The target is the serine/threonine-protein kinase BtrW from Roseovarius.

Target sequence: MIPDPAGQHLTLHTRASNLAVREVLARTRDWLHACAMPDEACGTVELVLAEALNNIVEHAYPPETPGDIQIALALHPARLVAILSDQGAALPGLCPPDGLLPEHDVARGALPEGGFGWFLIRDLTDRIDYRRAAGCNHLTLEFHRAPL

Starting nanobody, numbered sequentially and not by an antibody scheme: EVQLVESGGGVVQPGGSLRLSCAASGFTFSFSRMHWVRQAPGKGPEWVSSINPGGGNTLYADSVKGRFTISRDNSKNTLYLQMNSLRPEDTALYYCARVGFYYDGGTYTGVWWDRSSQGTLVTVSS

In silico complex, binder last:
């Protein structure tokens, strides 16, 4: 069986810095719109990538020697797959932190800021996979999409 | 404006079954993880179950595991909760929920729970 390349692809490379992450997110947003993704879906993907990329900026590299991040996006008929790769420090425990729901009143409105990044990543994606191999971190994020 | 409308509640005897539905509009349902939450009289809300956007990954509170089944139909923007082997302690107002946010292409200004104000009442009594 010959592997079928999935739909449209975008690969971006950037430095692990706050300014560079904002630029990558803008380019990602433009690409998602060009692929005719609905606005709410674009917002979901952008929010999740922002949280995940900020985690890499904050934790993967020493502040004095920021490294690179690769972002690979693949758009398939039923899903979008994002893979974030870096050569920085591994996640503690070799897994993403737990993102359990708060026990507070669900009906009360805004979630508290801080400490909820991984909850949002888990809540807004179909699947998360983290792998550490050959000195590299690979975080795979899968988003469901309506069939076109 | 997000709307979530629950139905299917009622009075049932212990051991009985009910199927709850949640009709959704005003957001991209197929991109949202959906949750069932319940609130028993005089108590705080209790998370019951969640289902990922694709429908393949489900989570349950220990108190309902094995008895309740969450599902979704993305073509109908509808979330379901099949409740079997109901017990008196399952008596509660049930409602569905999702995480909402506003994002302006580089900065989000809030994250919150979207849920209805109504819910659907389930009463399990002999």
């Amino acid at each position: 069986m010959i592997p079928d390349p999935a739909g449209q692809h975008l690969t971006l490379h950037t430095r692990a810095s706050n300014l560079a992450v904002r630029e990558v997110l803008a380019r990602t947003r433009d690409w998602l719109h060009a692929c005719a993704m609905p606005d709410e879906a674009c917002g979901t993907v952008e929010l999740v990538l922002a949280e995940a990329l900020n985690n890499i900026v904050e934790h993967a590299y020493p502040p004095e020697t920021p490294g690179d991040i690769q972002i690979a996006l693949a758009l398939h008929p039923a899903r979008l797959v994002a893979i974030l790769s870096d050569q920085g420090a591994a996640l503690p425990g070799l897994c993403p932190p737990d993102g359990l729901l708060p026990e507070h009143d669900v009906a009360r409105g805004a979630l508290p800021e801080g400490g909820f990044g991984w909850f949002l990543i888990r809540d807004l994606t179909d699947r998360i996979d983290y792998r550490r191999a050959a000195g590299c971190n690979h975080l795979t994020l899968e988003f469901h999409r309506a069939p076109l | 404006e997000v709307q979530l409308v629950e139905s299917g509640g009622g009075v049932v005897q212990p051991g009985g079954s009910l199927r709850l539905s949640c009709a959704a509009s005003g957001f991209t349902f197929s991109f949202s993880r959906m949750h069932w939450v319940r609130q028993a009289p005089g108590k705080g809300p209790e998370w019951v179950s969640s289902i990922n956007p694709g429908g393949g990954n489900t989570l349950y509170a220990d108190s309902v595991k094995g008895r309740f089944t969450i599902s979704r139909d993305n073509s109908k923007n509808t979330l379901y909760l099949q409740m079997n082997s109901l017990r008196p302690e399952d008596t509660a107002l049930y409602y569905c929920a999702r995480v909402g946010f506003y994002y302006d292409g580089g900065t989000y200004t809030g994250v919150w729970w979207d849920r209805s104000s109504q819910g659907t009442l389930v009463t399990v009594s002999s």

All structures and binding effects described here are computed predictions, and none is an experimental measurement.

The first mutant carries S32→R in the binder, and the predicted change in binding is a large increase. Serine has no lasting contact with the target, whereas arginine forms a salt bridge with target D123 and rests against target L124. A few contacts shift elsewhere, but the likely source of the gain is a long, positive side chain that reaches an acidic partner. R32 is carried forward.

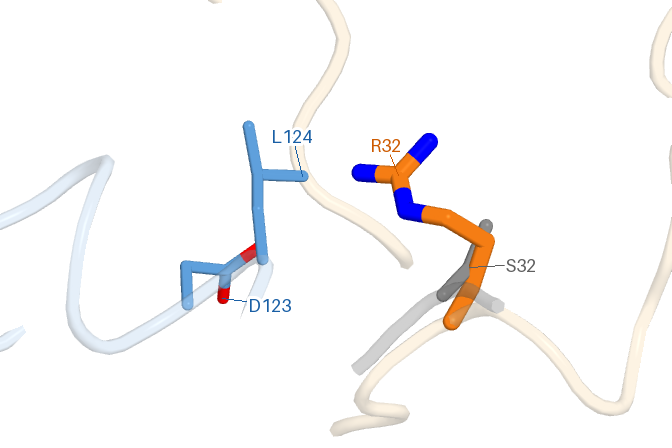
S32→R beside target D123 and L124, with the old side chain in gray, the new one in orange and target residues in blue. Throughout, dashed lines are the polar contacts of just the one model drawn; some don't hold up in repeat predictions, and the text doesn't count them.

W113→M is likely a major setback relative to the best design so far. The binder's tryptophan lies against P102 and V106 in a target loop, and with methionine the complex cannot be modelled reliably. That leaves no new contacts to inspect, though a thin, flexible chain plausibly supports the loop less well than a broad, rigid ring.

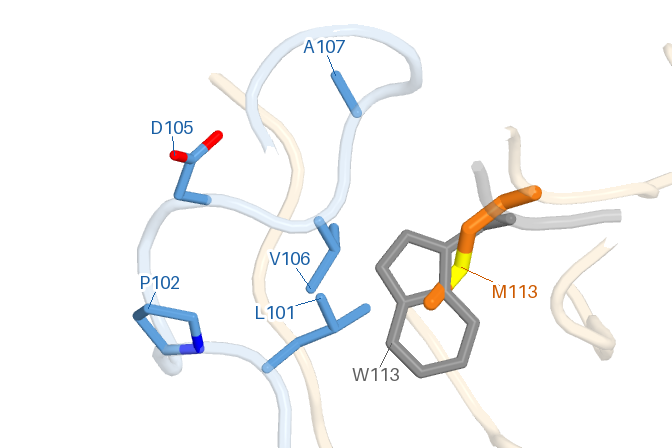
W113→M with target L101, P102, D105, V106 and A107.

For the N52→R mutant, the predicted strength of binding shrinks. The binder's asparagine sits against target D126 and hydrogen-bonds to both its side chain and its backbone. Arginine still touches D126 but makes neither bond. A nearby opposite charge does not guarantee a salt bridge, and here the short amide seems to have the better geometry. N52 stays.

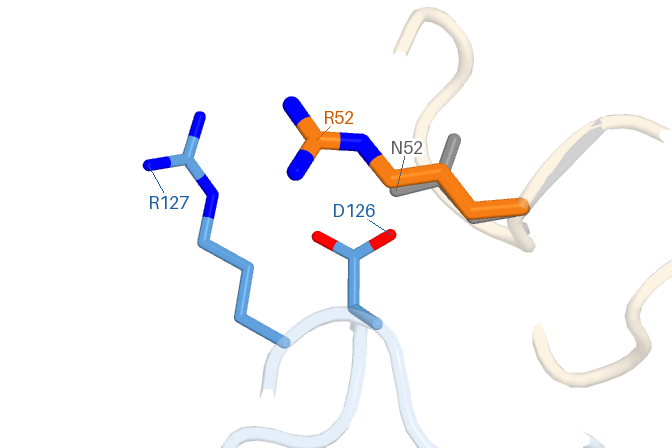
N52→R next to target D126 and R127.

In the calculations, W112→D is predicted to weaken binding greatly. The binder's tryptophan leans on target R108, while aspartate finds no stable partner, despite that arginine's positive charge. The binder also shifts: its F101 and Y108 leave target L47, and its Y103 loses a hydrogen bond to target E46. The large ring may therefore help seat the whole binder loop, and it is kept.

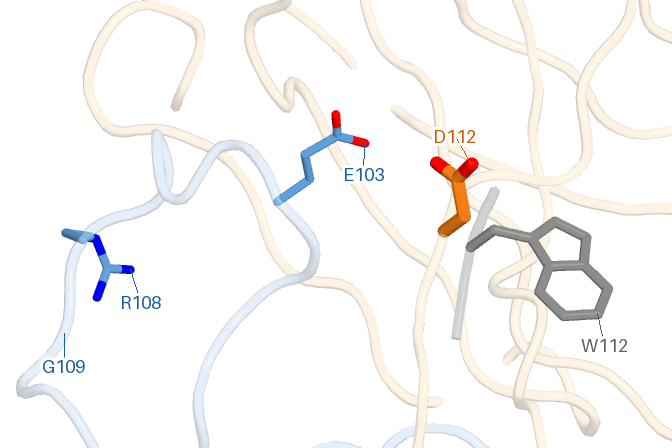
W112→D with target E103, R108 and G109.

The expected binding outcome for H35→L/G54→H, compared with the best design so far, is a large loss. Before the change, binder H35 hydrogen-bonds to target D123, and the backbone of binder G54 bonds to target D126. Afterwards, no trustworthy arrangement of the two proteins emerges. Leucine cannot supply the histidine's bond, and histidine may crowd the space around the glycine, but this mutant cannot separate those effects. Neither replacement is kept.

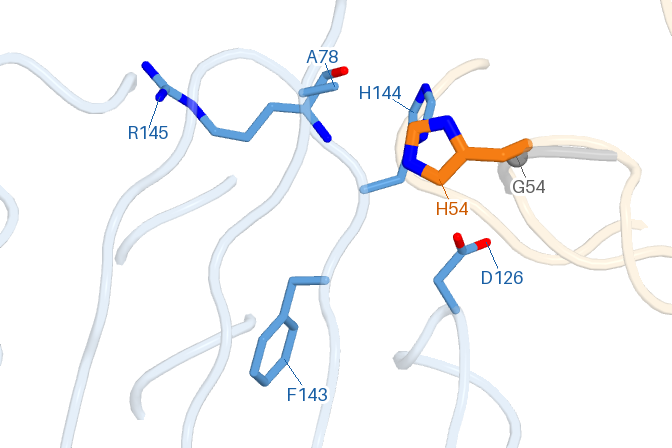
G54→H, with the mutant laid onto the earlier design's pose, near target D126, F143, H144 and R145.

For W113→L, the predicted change in binding is a large decrease. Leucine keeps the binder's contact with target V106 but trades target P102 for A107, and binder Y103 loses its hydrogen bond to target E46. Since methionine also fares badly here, hydrophobic character alone appears insufficient. The position probably needs the size and flat shape of tryptophan, which remains.

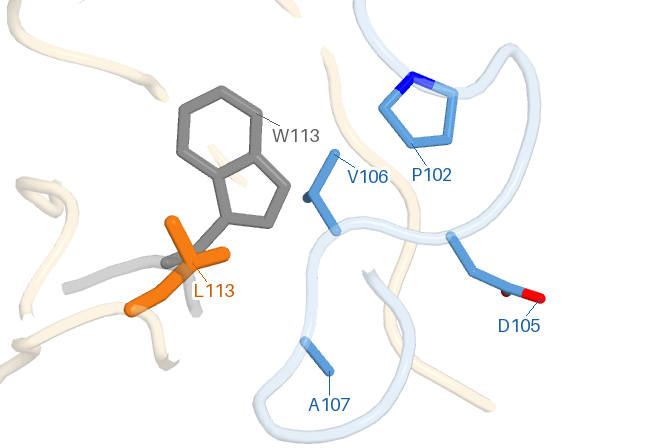
W113→L against target P102, D105, V106 and A107.

G56→D/V111→I is likely an improvement. Binder V111 touches target L111, F116 and L120; isoleucine keeps both leucines and adds a backbone-to-backbone hydrogen bond with target L111. Binder G56 has no persistent contact, and the aspartate replacing it lands near target D126, where like charges should repel. Isoleucine thus has the more appealing chemistry, but neither replacement is tested alone, so the gain belongs to the pair. Both are carried forward.

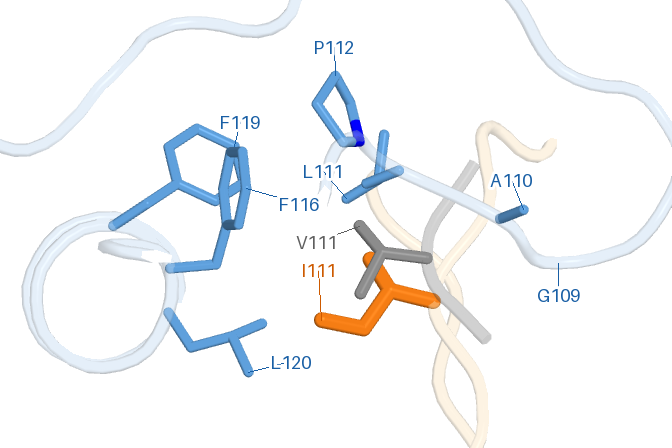
Binder V111→I among target L111, P112, F116, F119 and L120.

With Y108→V, the modelled strength of binding falls. The binder's tyrosine lies against target L47, E51 and L120. Valine reaches the same residues and even gains a backbone hydrogen bond to E51, while binder F31 loses touch with target R145. These contacts do not readily explain the loss, although a smaller side chain may cover the same neighbors less fully. Y108 stays.

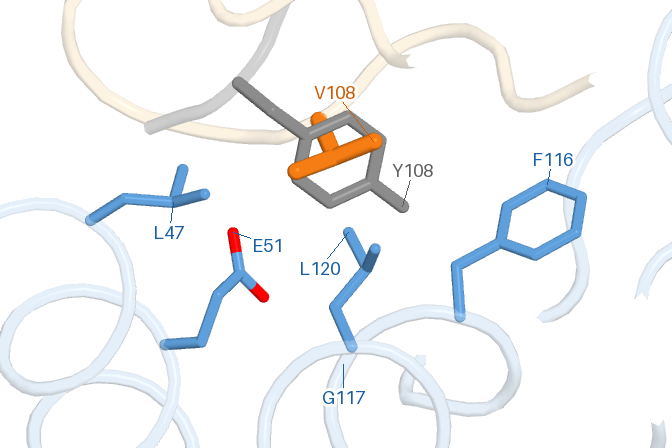
Y108→V with target L47, E51, F116, G117 and L120.

In the computed comparison, R32→D is predicted to weaken binding sharply. The binder's arginine forms a salt bridge with target D123, and the aspartate mutant yields no dependable complex, plausibly because two negative charges would now face each other. Together with the serine result, this suggests that the position rewards a positive charge with enough reach. R32 is retained.

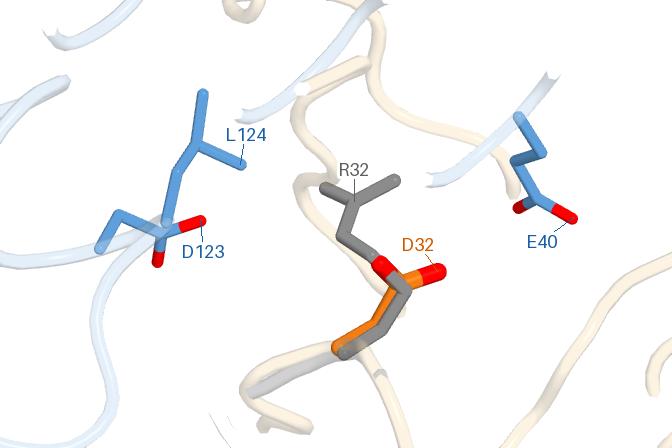
R32→D, with the mutant laid onto the earlier design's pose, beside target E40, D123 and L124.

Set against the best design so far, the predicted binding outcome for G54→S is a gain. Glycine offers only a backbone hydrogen bond to target D126. Serine preserves it and adds side-chain bonds to target D126 and H144, so a small hydroxyl group seems well suited to this polar spot. Elsewhere, binder D56 no longer sits close to target D126, and binder F31 exchanges target R145 for T44 and H144. S54 is carried forward.

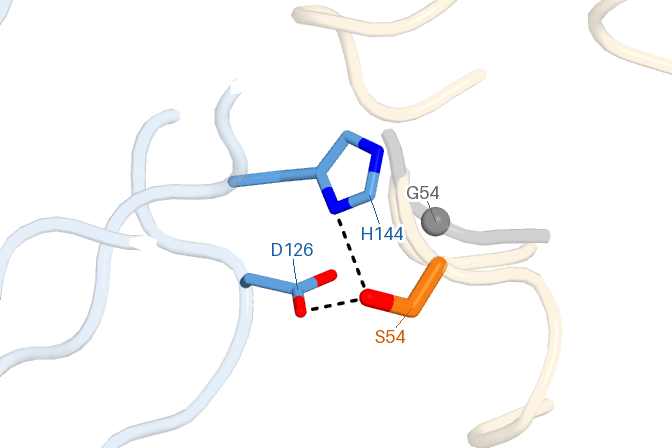
G54→S beside target D126 and H144.

For N57→Y, the predicted change in binding is essentially none. Neither asparagine nor tyrosine holds a consistent contact with the target. A hydrogen bond appears between the backbone of binder G106 and target N54, without evident benefit. An aromatic ring presumably adds little when it has no surface to rest on, and the design keeps N57.

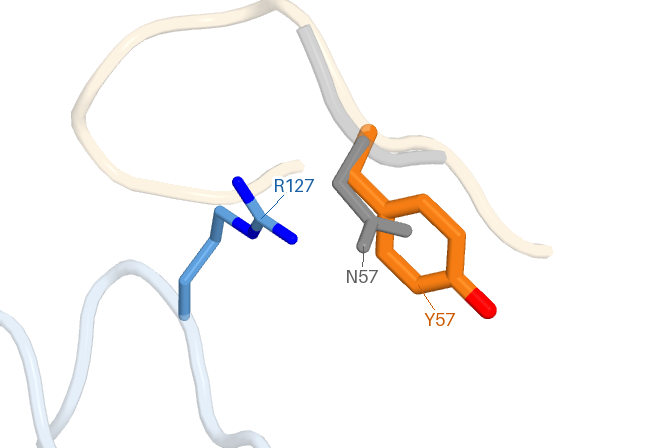
N57→Y shown with target R127.

Y103→R/T109→P is likely a setback. Binder Y103 hydrogen-bonds to target E46 and lies along the target helix at E46, L47 and A50, whereas arginine only grazes target E40. Binder T109 brushes target G109 and L111, and proline makes no lasting contact. The binder shifts, and its T107 loses a hydrogen bond to target E51. Removing the ring, constraining the loop with proline, or both could be responsible. Neither replacement is adopted.

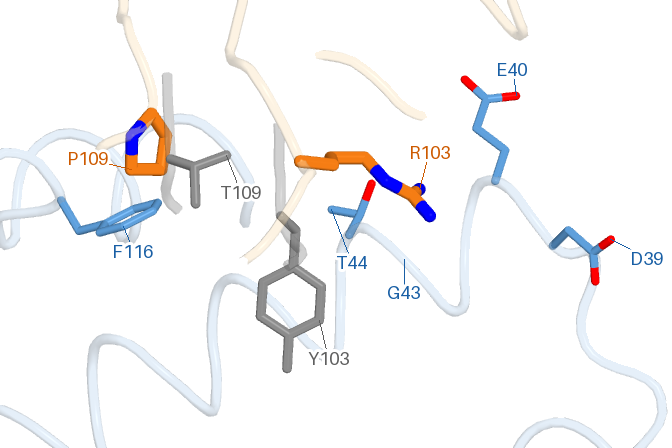
Y103→R/T109→P, with the old binder laid onto the new pose, near target D39, E40, G43, T44 and F116.

For the Y108→L mutant, the expected strength of binding declines. In the best design so far, the binder's tyrosine touches target L47, E51, L111, F116 and L120 and hydrogen-bonds to the backbone of F116. Leucine retains only L47 and L120, and the bond from binder T107 to target E51 disappears. With valine also falling short, the site appears to prefer a large ring with a polar tip, so Y108 remains.

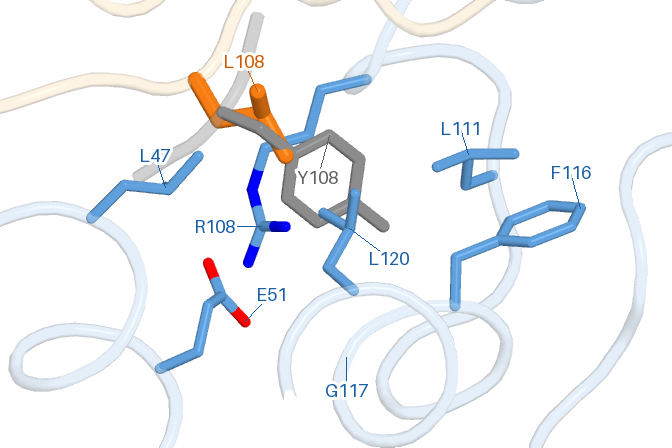
Y108→L among target L47, E51, L111, F116 and L120.

In the calculations, P53→Q is predicted to leave binding about unchanged. Both binder residues rest against target D126 and H144. Glutamine adds hydrogen bonds to the backbones of target D123 and L124, and its own backbone bonds to D126. However, binder S54 loses its bond to target H144, and binder F31 leaves target T44 and H144 for E40. The gains may simply be offset by the neighbors' losses. P53 stays.

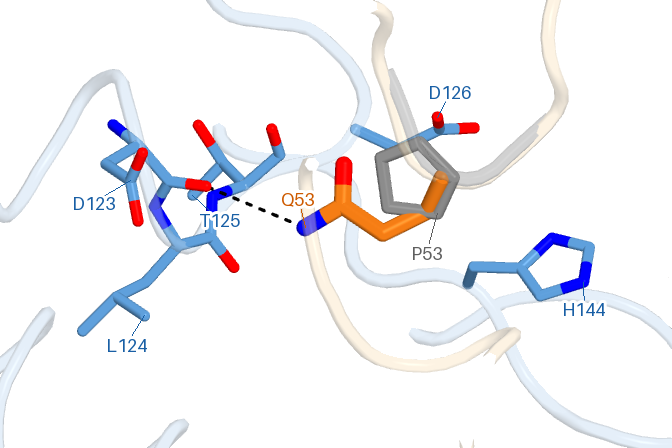
P53→Q with target D123, L124, T125, D126 and H144.

The computed binding outcome for T28→Q, relative to the best design so far, is a wash. The binder's threonine hydrogen-bonds to target E40, which glutamine only skims. That bond seems to be worth little, as is common when water can satisfy the same polar groups. T28 is left in place.

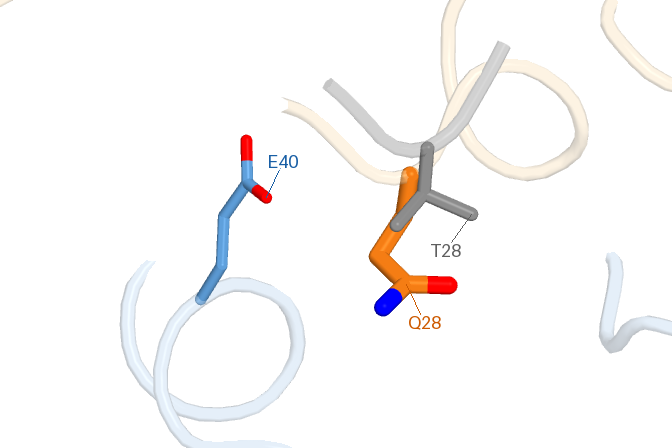
T28→Q next to target E40.

For F31→N, the predicted change in binding is a decrease. The binder's phenylalanine nestles among target A41, T44, F143 and H144. Asparagine instead hydrogen-bonds to target H144 and the backbone of target A146. Binder D56 also gains a salt bridge with target R127, while binder S54 loses its bond to H144. The new polar contacts apparently do not make up for a ring that spans a target helix and strand, and F31 is kept.

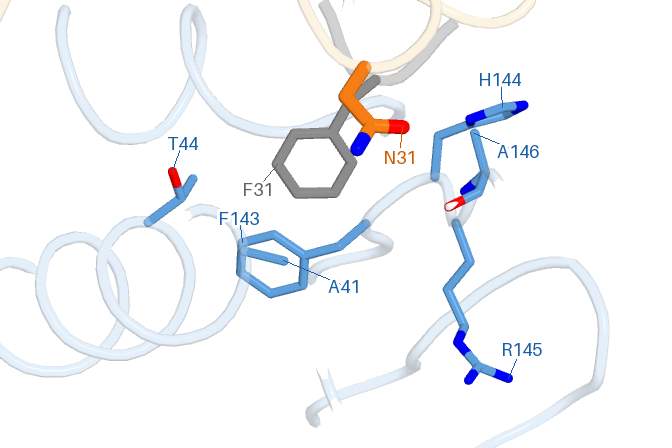
F31→N among target A41, T44, F143, H144, R145 and A146.

R33→D/F101→L is likely a severe setback. Binder R33 lies against target D123 and hydrogen-bonds to the backbones of target R122, D123 and T125, while binder F101 covers target T44, L47 and L124. The mutant cannot be placed on the target with confidence. Aspartate cannot donate arginine's hydrogen bonds and would bring negative charge to an acidic patch, and leucine offers less surface than phenylalanine. Either could matter, and both are discarded.

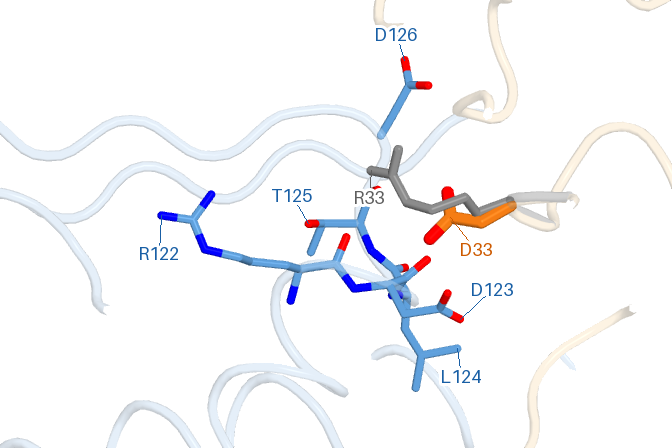
R33→D, with the mutant laid onto the earlier design's pose, beside target R122, D123, L124, T125 and D126.

The best design overall is S32→R/G54→S/G56→D/V111→I, which has a confidently modelled interface and is predicted to bind far better than the starting nanobody.

Its sequence: EVQLVESGGGVVQPGGSLRLSCAASGFTFSFRRMHWVRQAPGKGPEWVSSINPSGDNTLYADSVKGRFTISRDNSKNTLYLQMNSLRPEDTALYYCARVGFYYDGGTYTGIWWDRSSQGTLVTVSS

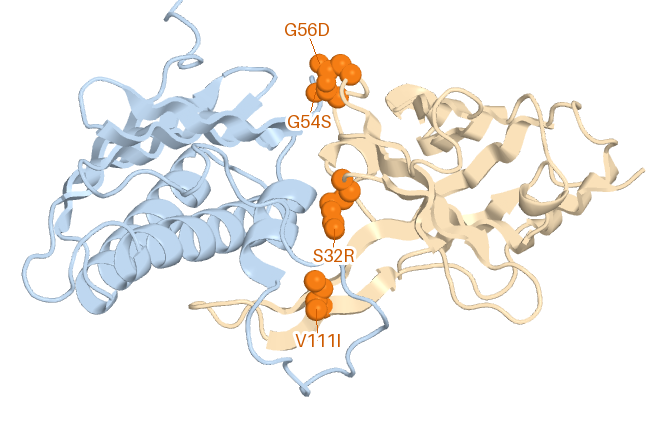
The whole final complex, with the target in pale blue, the binder in pale orange and the side chains that differ from the start as orange spheres.

Around the target's acidic D123 and D126, the predictions favor well-placed positive charge and hydrogen-bond donors. Binder position 32 does best with arginine, which pairs with target D123. Binder R33 and H35 engage the same patch, although each is changed only alongside another residue. Facing target D126, compact polar side chains are preferred: asparagine at binder position 52 and serine at 54.

Along the target's helices and neighboring loop, the predictions favor large rings. Binder F31 fits between target T44 and H144, binder Y108 spans target L47, F116 and L120, and binder W112 and W113 hold the target loop around L101 to D105. Binder F101 and Y103 cover the helix around target L47, and binder I111 sits among target F116, F119 and L120, but the evidence for these, as for binder D56, comes from paired replacements.

Binder positions 28, 53 and 57 tolerate the replacements tried without benefiting from them. The predictions argue against aspartate at binder position 32 or 112, arginine at 52, and smaller, nonaromatic side chains at 31, 108 or 113, even when the exchange brings a new hydrogen bond.